The starting design was a 79-residue minibinder against an N-acetylmuramoyl-L-alanine amidase from Azospirillaceae. All structures and effects of sequence changes described here were computed, not measured.

Target sequence: MLLDGEGWAVDPKVTKQPYFNLRQGEMTAINGIVVHQTASPTLQSTLNSYQSANPNGAHFLIDKDGTLYQTASIRWLLWHVGKLRSRCLVRKVCTPKELKALNPGTWNPSGVHKIESRKKFPDRFPMNADSIGIEIVGNVIDESKDAVFETVTVAQNRSLQWLVAELCRLLSIPAAEIYRHPEISYKKPHEAETAQW

Starting binder sequence: QPPFSDEDHQRFYAALIAQLRAEGASPETIAEVQANLDEIGADVREMERQNTNEADIALNDLRDLFEAYRDSVLAELRQ

Computed backbone of the complex, before any changes:
Amino acid sequence: MLLDGEGWAVDPKVTKQPYFNLRQGEMTAINGIVVHQTASPTLQSTLNSYQSANPNGAHFLIDKDGTLYQTASIRWLLWHVGKLRSRCLVRKVCTPKELKALNPGTWNPSGVHKIESRKKFPDRFPMNADSIGIEIVGNVIDESKDAVFETVTVAQNRSLQWLVAELCRLLSIPAAEIYRHPEISYKKPHEAETAQW
Amino acid sequence: QPPFSDEDHQRFYAALIAQLRAEGASPETIAEVQANLDEIGADVREMERQNTNEADIALNDLRDLFEAYRDSVLAELRQ
């Protein structure tokens, strides 16, 4: 795989299918990769949502048969991560200074995100402004509190493994900075659980 | 493990304040800790009422924060 000067993959395995409404700003650094599942039954349902004004979405999309699409240039930040969890708290390594900044008197997901988003990487997790999003087509099959997602297919995991390896090589992204969405944000705990890279 | 509840929050609050008093913390320190714990109580109750996976993750992160906060406050007192 090659990346062109405009942030598009050049490879027979990657179908370029741009949705310019996904772009929410410039991305000047890429510090991580976030792996999602669409919670939609089909690829087309997800692509239809990308036609709205200012949609949530990801740079790459993997259909159930493993077909890989690039829907936005990696030069742009997209809305895919949501509110950040505290990195030092999740890792249980907060310094006293970091704990003081997280003061529980104003704590909630929005308040934590406001604090985390002002930090420099790697004191925070990668966020919209410095991460690539990869969406795997897969619906919720149990809408209960512990929402169960469709198992990621063998073909999807093959495409994901290849894509992640190529992005990490080309962009010098550490393997430790690839996350399932719920690891870094307040999302359904089983999203991307069966994804493998 | 169940998410951090309003009952857990109240237990944590009472236990920490009692320990600070027993170890001779100043009234100013106790008041600061009380204010910090009081401000989050409404958020804990709202997240418990929502009863969603997102709220459960936030409540468990809050438990971790309270535990680390307690340890930091006690360490400073015991210097």

Helix 3 of the binder supplied most of the interface. Its D56, D61 and D64 formed salt bridges with target K145, R85 and K92, respectively. Binder E54, I57 and A58 gathered around target Y186, while L62, L65 and A68 covered a hydrophobic patch made of target L89, L99, L102 and W107. Helix 2 lay along the target loop from P104 to W107, and binder N51, between the two helices, hydrogen-bonded to target K145.

## Trial 1: N51L+L62K

Carrying N51L+L62K, the binder formed a far weaker predicted interaction than the starting design, which remained the working design. Leucine could not supply the side-chain hydrogen bond to target K145, and lysine put a charge where L62 had rested against target W107. Either could have been costly, but the variant could not be placed reliably on the target.

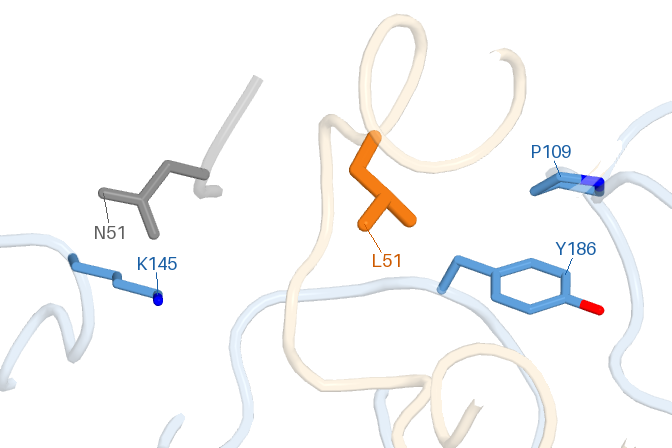
N51L laid onto the earlier pose near target P109, K145 and Y186, with the old side chain gray, the new one orange and target residues blue. These views use one predicted model apiece and draw its polar contacts as dashes; only those that persist from model to model count as bonds in the text.

## Trial 2: E54L+D56F

The predicted effect of E54L+D56F on affinity was strongly detrimental. Binder E54 had lain against target Y186, and D56 had paired with target K145. No dependable pose emerged, though removing two acids beside a lysine-rich loop plausibly weakened the charge attraction.

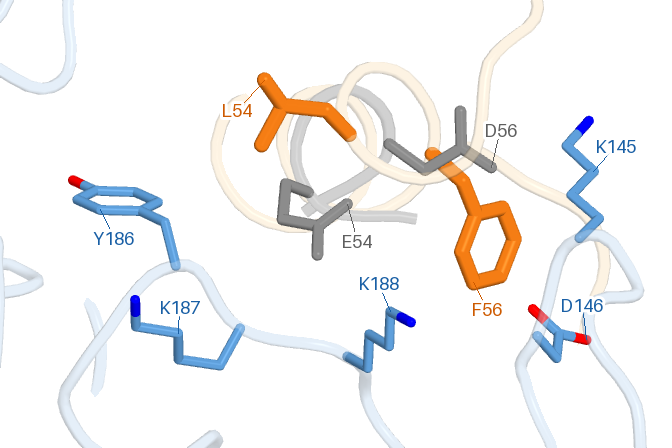
E54L+D56F beside target K145, D146, Y186, K187 and K188.

## Trial 3: D61W

The binder with D61W was predicted to underperform the working design by a wide margin. Its placement was uncertain, but a bulky, neutral indole could not reproduce the salt bridge to target R85. This single replacement suggested that position 61 needed its charge, its small size or both.

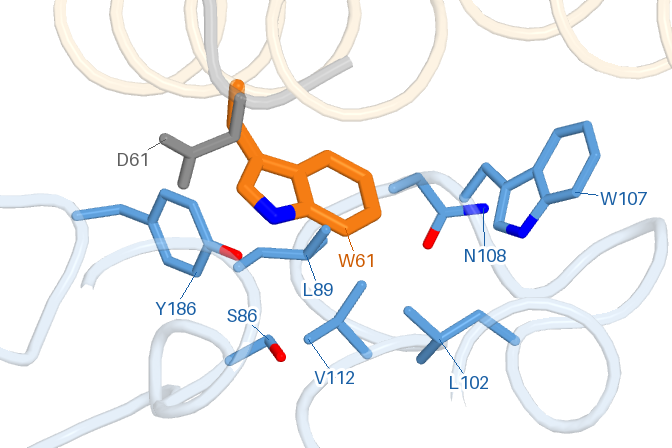
D61W among target L89, L102, W107 and Y186.

## Trial 4: D56E+D61E

The D56E+D61E mutant was classified as affinity-reducing in the prediction. Both replacements kept the charges that had paired with target K145 and R85, while lengthening each side chain by one methylene. Reach therefore seemed to matter at one site or both, although there was no trustworthy pose to show which.

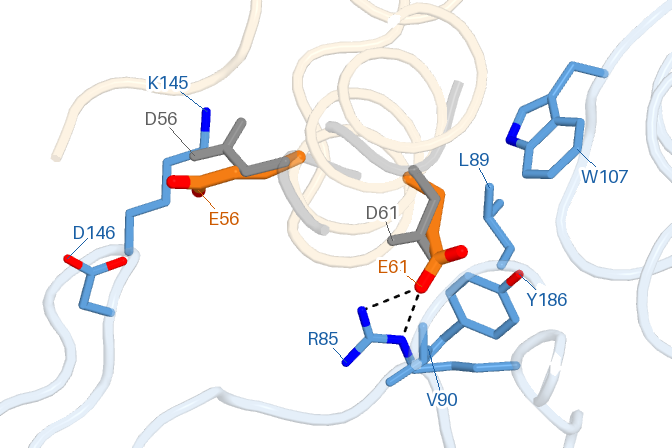
D56E+D61E with target R85, K145, D146 and Y186.

## Trial 5: N36F+E39G

Against the target, the N36F+E39G variant was predicted to be a far better binder, and it became the working design. Binder N36 had only grazed target P104, whereas F36 settled against its ring. E39 had leaned on target G105, and G39 now made a hydrogen bond to it, backbone to backbone. Binder D43 also gained a bond to that backbone, while L65 lost contact with target W107.

Nonpolar cover for the proline and less bulk opposite the glycine may both have helped helix 2 fit the loop. Their contributions were not separated.

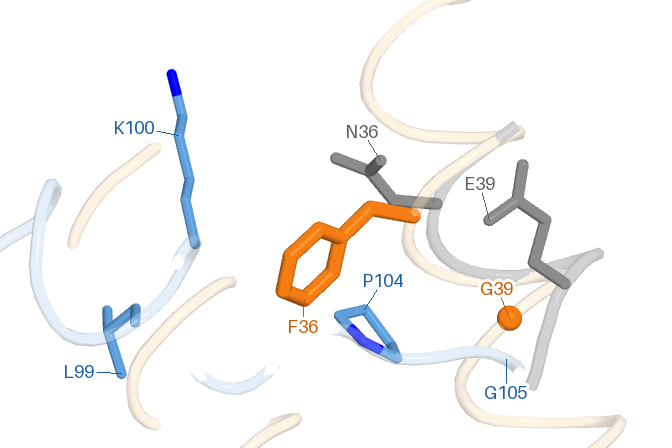
N36F+E39G near target L99, K100, P104 and G105, with the old binder laid onto the new pose.

## Trial 6: L62W+Y69V

Prediction placed L62W+Y69V far below the working design. Binder L62 had sat against target W107, while Y69 had scarcely reached target L99. Crowding beside W107 was a reasonable suspicion, as was valine's modest helix propensity, but the pose was too uncertain to judge.

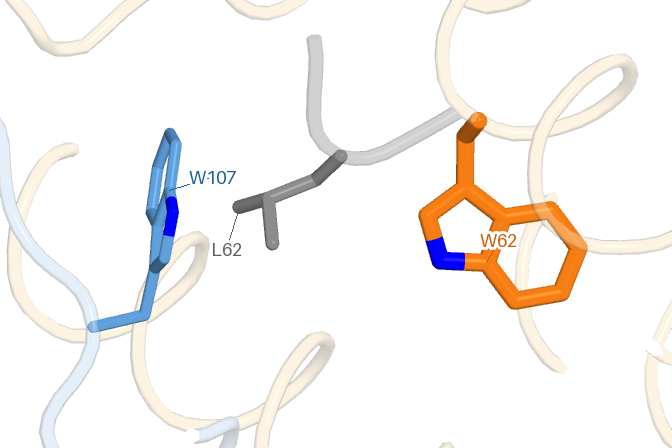
L62W beside target W107, with the variant laid onto the earlier pose.

## Trial 7: G39V+L62W

With G39V+L62W, the modelled interaction was much weaker than that of the working design. Binder V39 touched target P104, but the hydrogen bond from position 39 to target G105 disappeared, as did those from binder D43 to the backbone of target G105 and W107. W62 kept contact with target W107 and added a bond to its backbone. The extra bulk may have disturbed the fit along the loop, though neither replacement could be blamed alone.

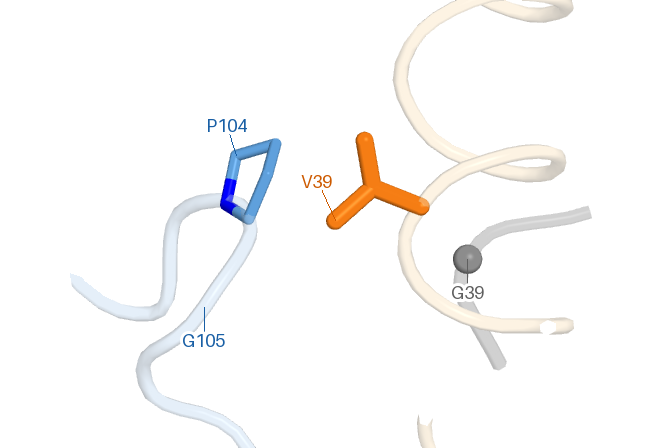
G39V opposite target P104 and G105.

## Trial 8: N53G

The expected effect of N53G on affinity was beneficial, and the replacement was carried forward. Binder N53 had bonded to the backbone of target K145 and touched K188 and P189. Glycine bonded to K145 through its own backbone, and neighbouring binder E54 gained contact with target K187 and K188. Removing the side chain perhaps let the start of helix 3 sit more snugly.

Farther away, binder F36 shifted from target P104 to N103, and G39 and D43 lost their bonds to target G105, which were evidently dispensable here.

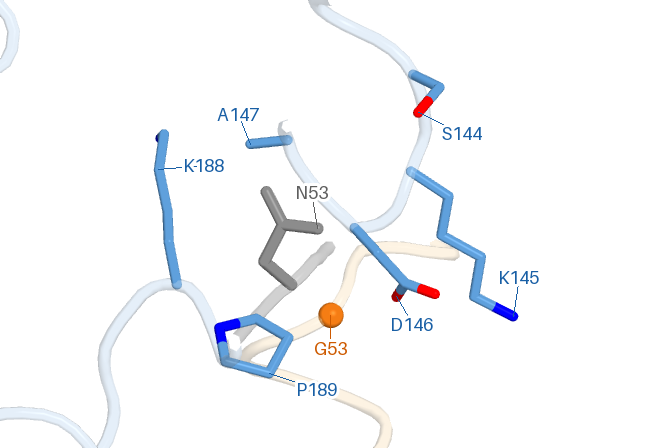
N53G near target K145, D146, K188 and P189.

## Trial 9: D43A+D56E

The binder with D43A+D56E was predicted to outbind the working design, and took its place. Binder D43 had touched target T106 and W107 and bonded to the W107 backbone; alanine kept only a nonpolar contact with W107. E56 lost the salt bridge to target K145 and stayed near the like-charged target D146. Elsewhere, binder F36, A58 and D61 gained contacts with target L99, W107 and Y186, respectively.

The local losses did not explain the gain, although removing a charge beside tryptophan may have helped. Since D56E was accommodated here, D61E became the likelier cause of the decline in trial 4.

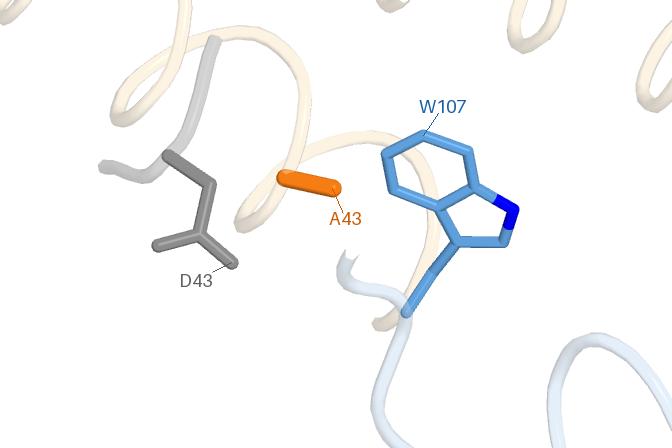
D43A beside target W107, with the old binder laid onto the new pose.

## Trial 10: T52E+D61W

The T52E+D61W mutant was computed to be strongly affinity-reducing. Binder T52 had only brushed target K145, and E52 found no stable partner. W61 lay against target R85, V90 and Y186, but gave up the salt bridge to R85 and the hydrogen bond to Y186. Binder G53 also lost its bond to target K145. Together with trial 3, this suggested that aromatic surface was a poor substitute for the aspartate's polar contacts.

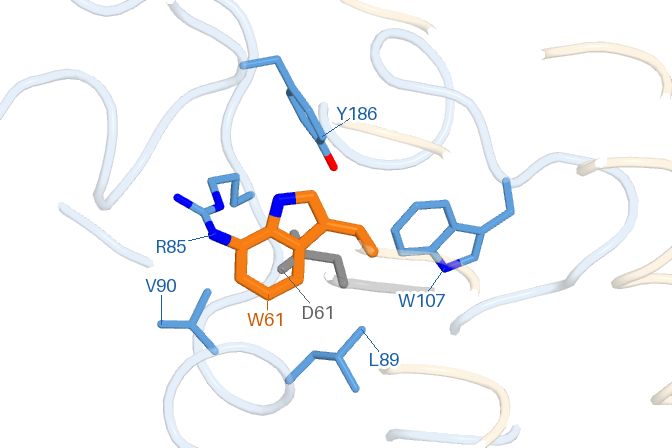
D61W with target R85, L89, V90, W107 and Y186.

## Trial 11: F36I

The F36I variant was predicted to be about as good a binder as the working design, which was kept. F36 had contacted target L99 and N103, with a backbone hydrogen bond to the latter; isoleucine rested on target P104 and G105 instead. Binder I40 and L65 also reached P104, while E32 lost its salt bridge to target K100. Gains and losses appeared to balance.

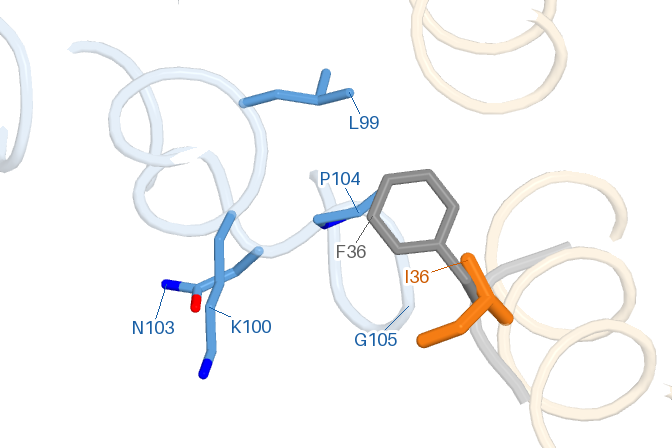
F36I alongside target L99, N103, P104 and G105.

## Trial 12: I57E+L65Y

The computed ranking put I57E+L65Y far below the working design. Binder I57 had nestled among target R85, Y186 and P189, and L65 between target L89 and L102. Burying a charge at the first site or forcing a larger ring into the second could have been responsible; no reliable pose distinguished the two.

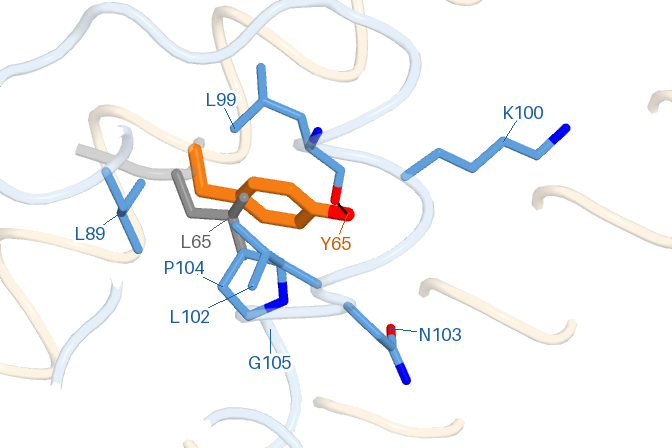
L65Y near target L89, L99, L102 and P104.

## Trial 13: E54V+D61A

Carrying E54V+D61A, the binder had a far weaker predicted interaction than the working design. Its position on the target was unresolved, but neither new side chain could keep the salt bridges from E54 to target K188 and from D61 to target R85. The result fitted the earlier sensitivity of position 61, without isolating the cost of E54V.

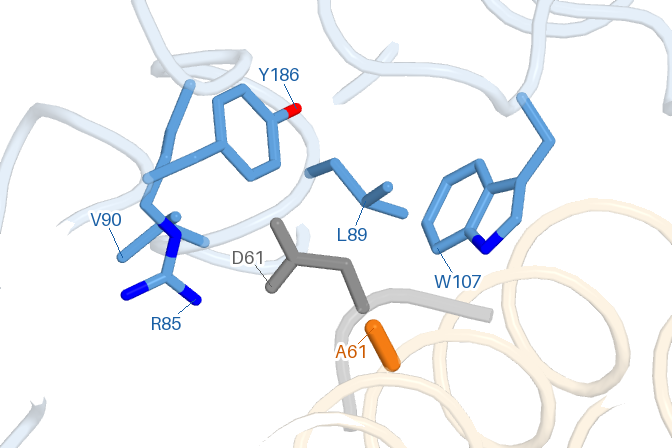
D61A with target R85, L89, W107 and Y186.

## Trial 14: F36Q

Essentially no effect on affinity was expected from F36Q, and F36 stayed. Glutamine exchanged the contacts with target L99 and N103 for a hydrogen bond to the target G105 backbone. Binder I40 gained a backbone bond to target P104, and E32 again lost its pairing with target K100. This loop seemed able to accept either polar or nonpolar partners at binder position 36.

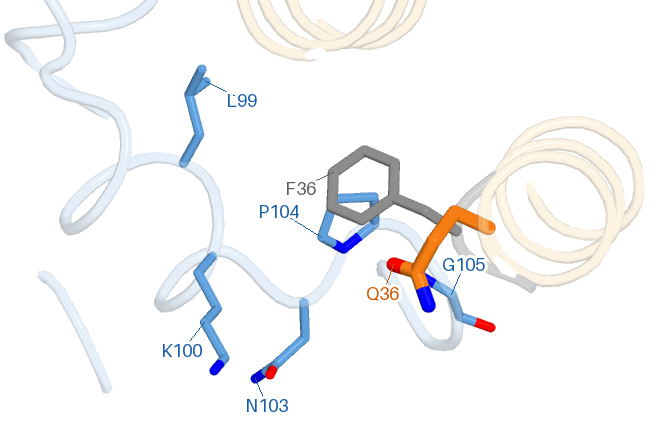
F36Q alongside target L99, N103, P104 and G105.

## Trial 15: N51G+A68Q

The binder with N51G+A68Q roughly matched the working design in predicted binding and was not adopted. G51 gave up the hydrogen bond to target K145. Where A68 had touched only target L99, glutamine also reached target L89 and K92 and bonded to the L89 backbone. The two effects may have cancelled, or both may have been small.

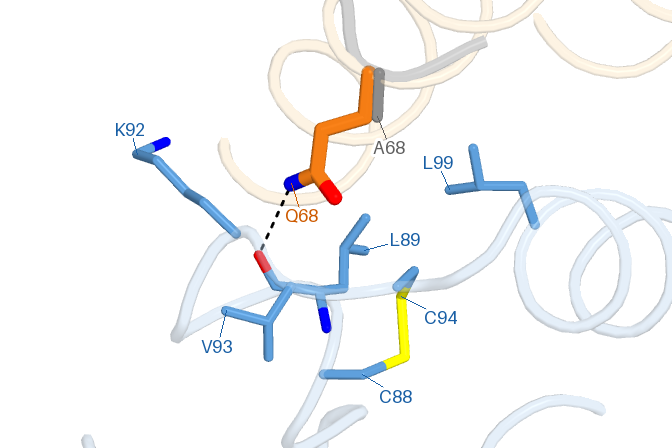
A68Q among target L89, K92 and L99.

## The final design

The best design was that of trial 9, carrying N36F+E39G+D43A+N53G+D56E. It was predicted to bind far better than the start, with a confidently modelled interface.

Final binder sequence: QPPFSDEDHQRFYAALIAQLRAEGASPETIAEVQAFLDGIGAAVREMERQNTGEAEIALNDLRDLFEAYRDSVLAELRQ

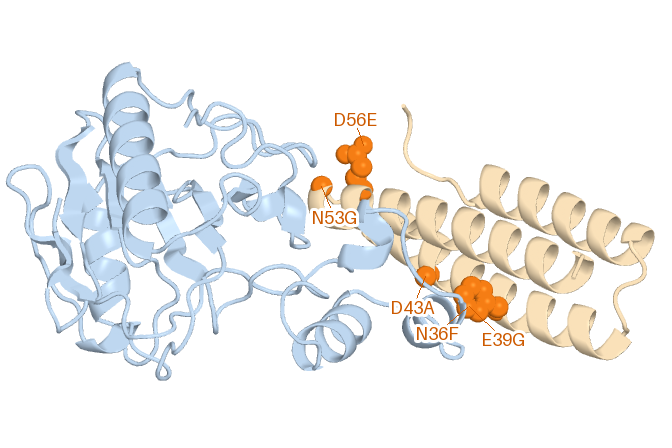
The final complex, with the target pale blue, the binder pale orange and side chains that differ from the start as orange spheres.

The predictions favored a helix 3 that combined acids with closely fitting nonpolar residues. Aspartate at binder position 61, facing target R85 and Y186, had the clearest support, since every variant that replaced it fared worse. Binder E54 and D64 paired with target K188 and K92, while I57, A58, L62 and L65 covered target Y186, W107, L89 and L102.

Small residues were favored opposite the target's loops: glycine at binder position 53 and, on the evidence of paired replacements, glycine at 39 and alanine at 43. Position 36 accepted phenylalanine, isoleucine or glutamine. The predictions argued against tryptophan at 61 and, less directly because these replacements came in pairs, against charges at 57 or 62, larger side chains at 39, 62 or 65, and hydrophobic residues in place of the acids at 54 and 56.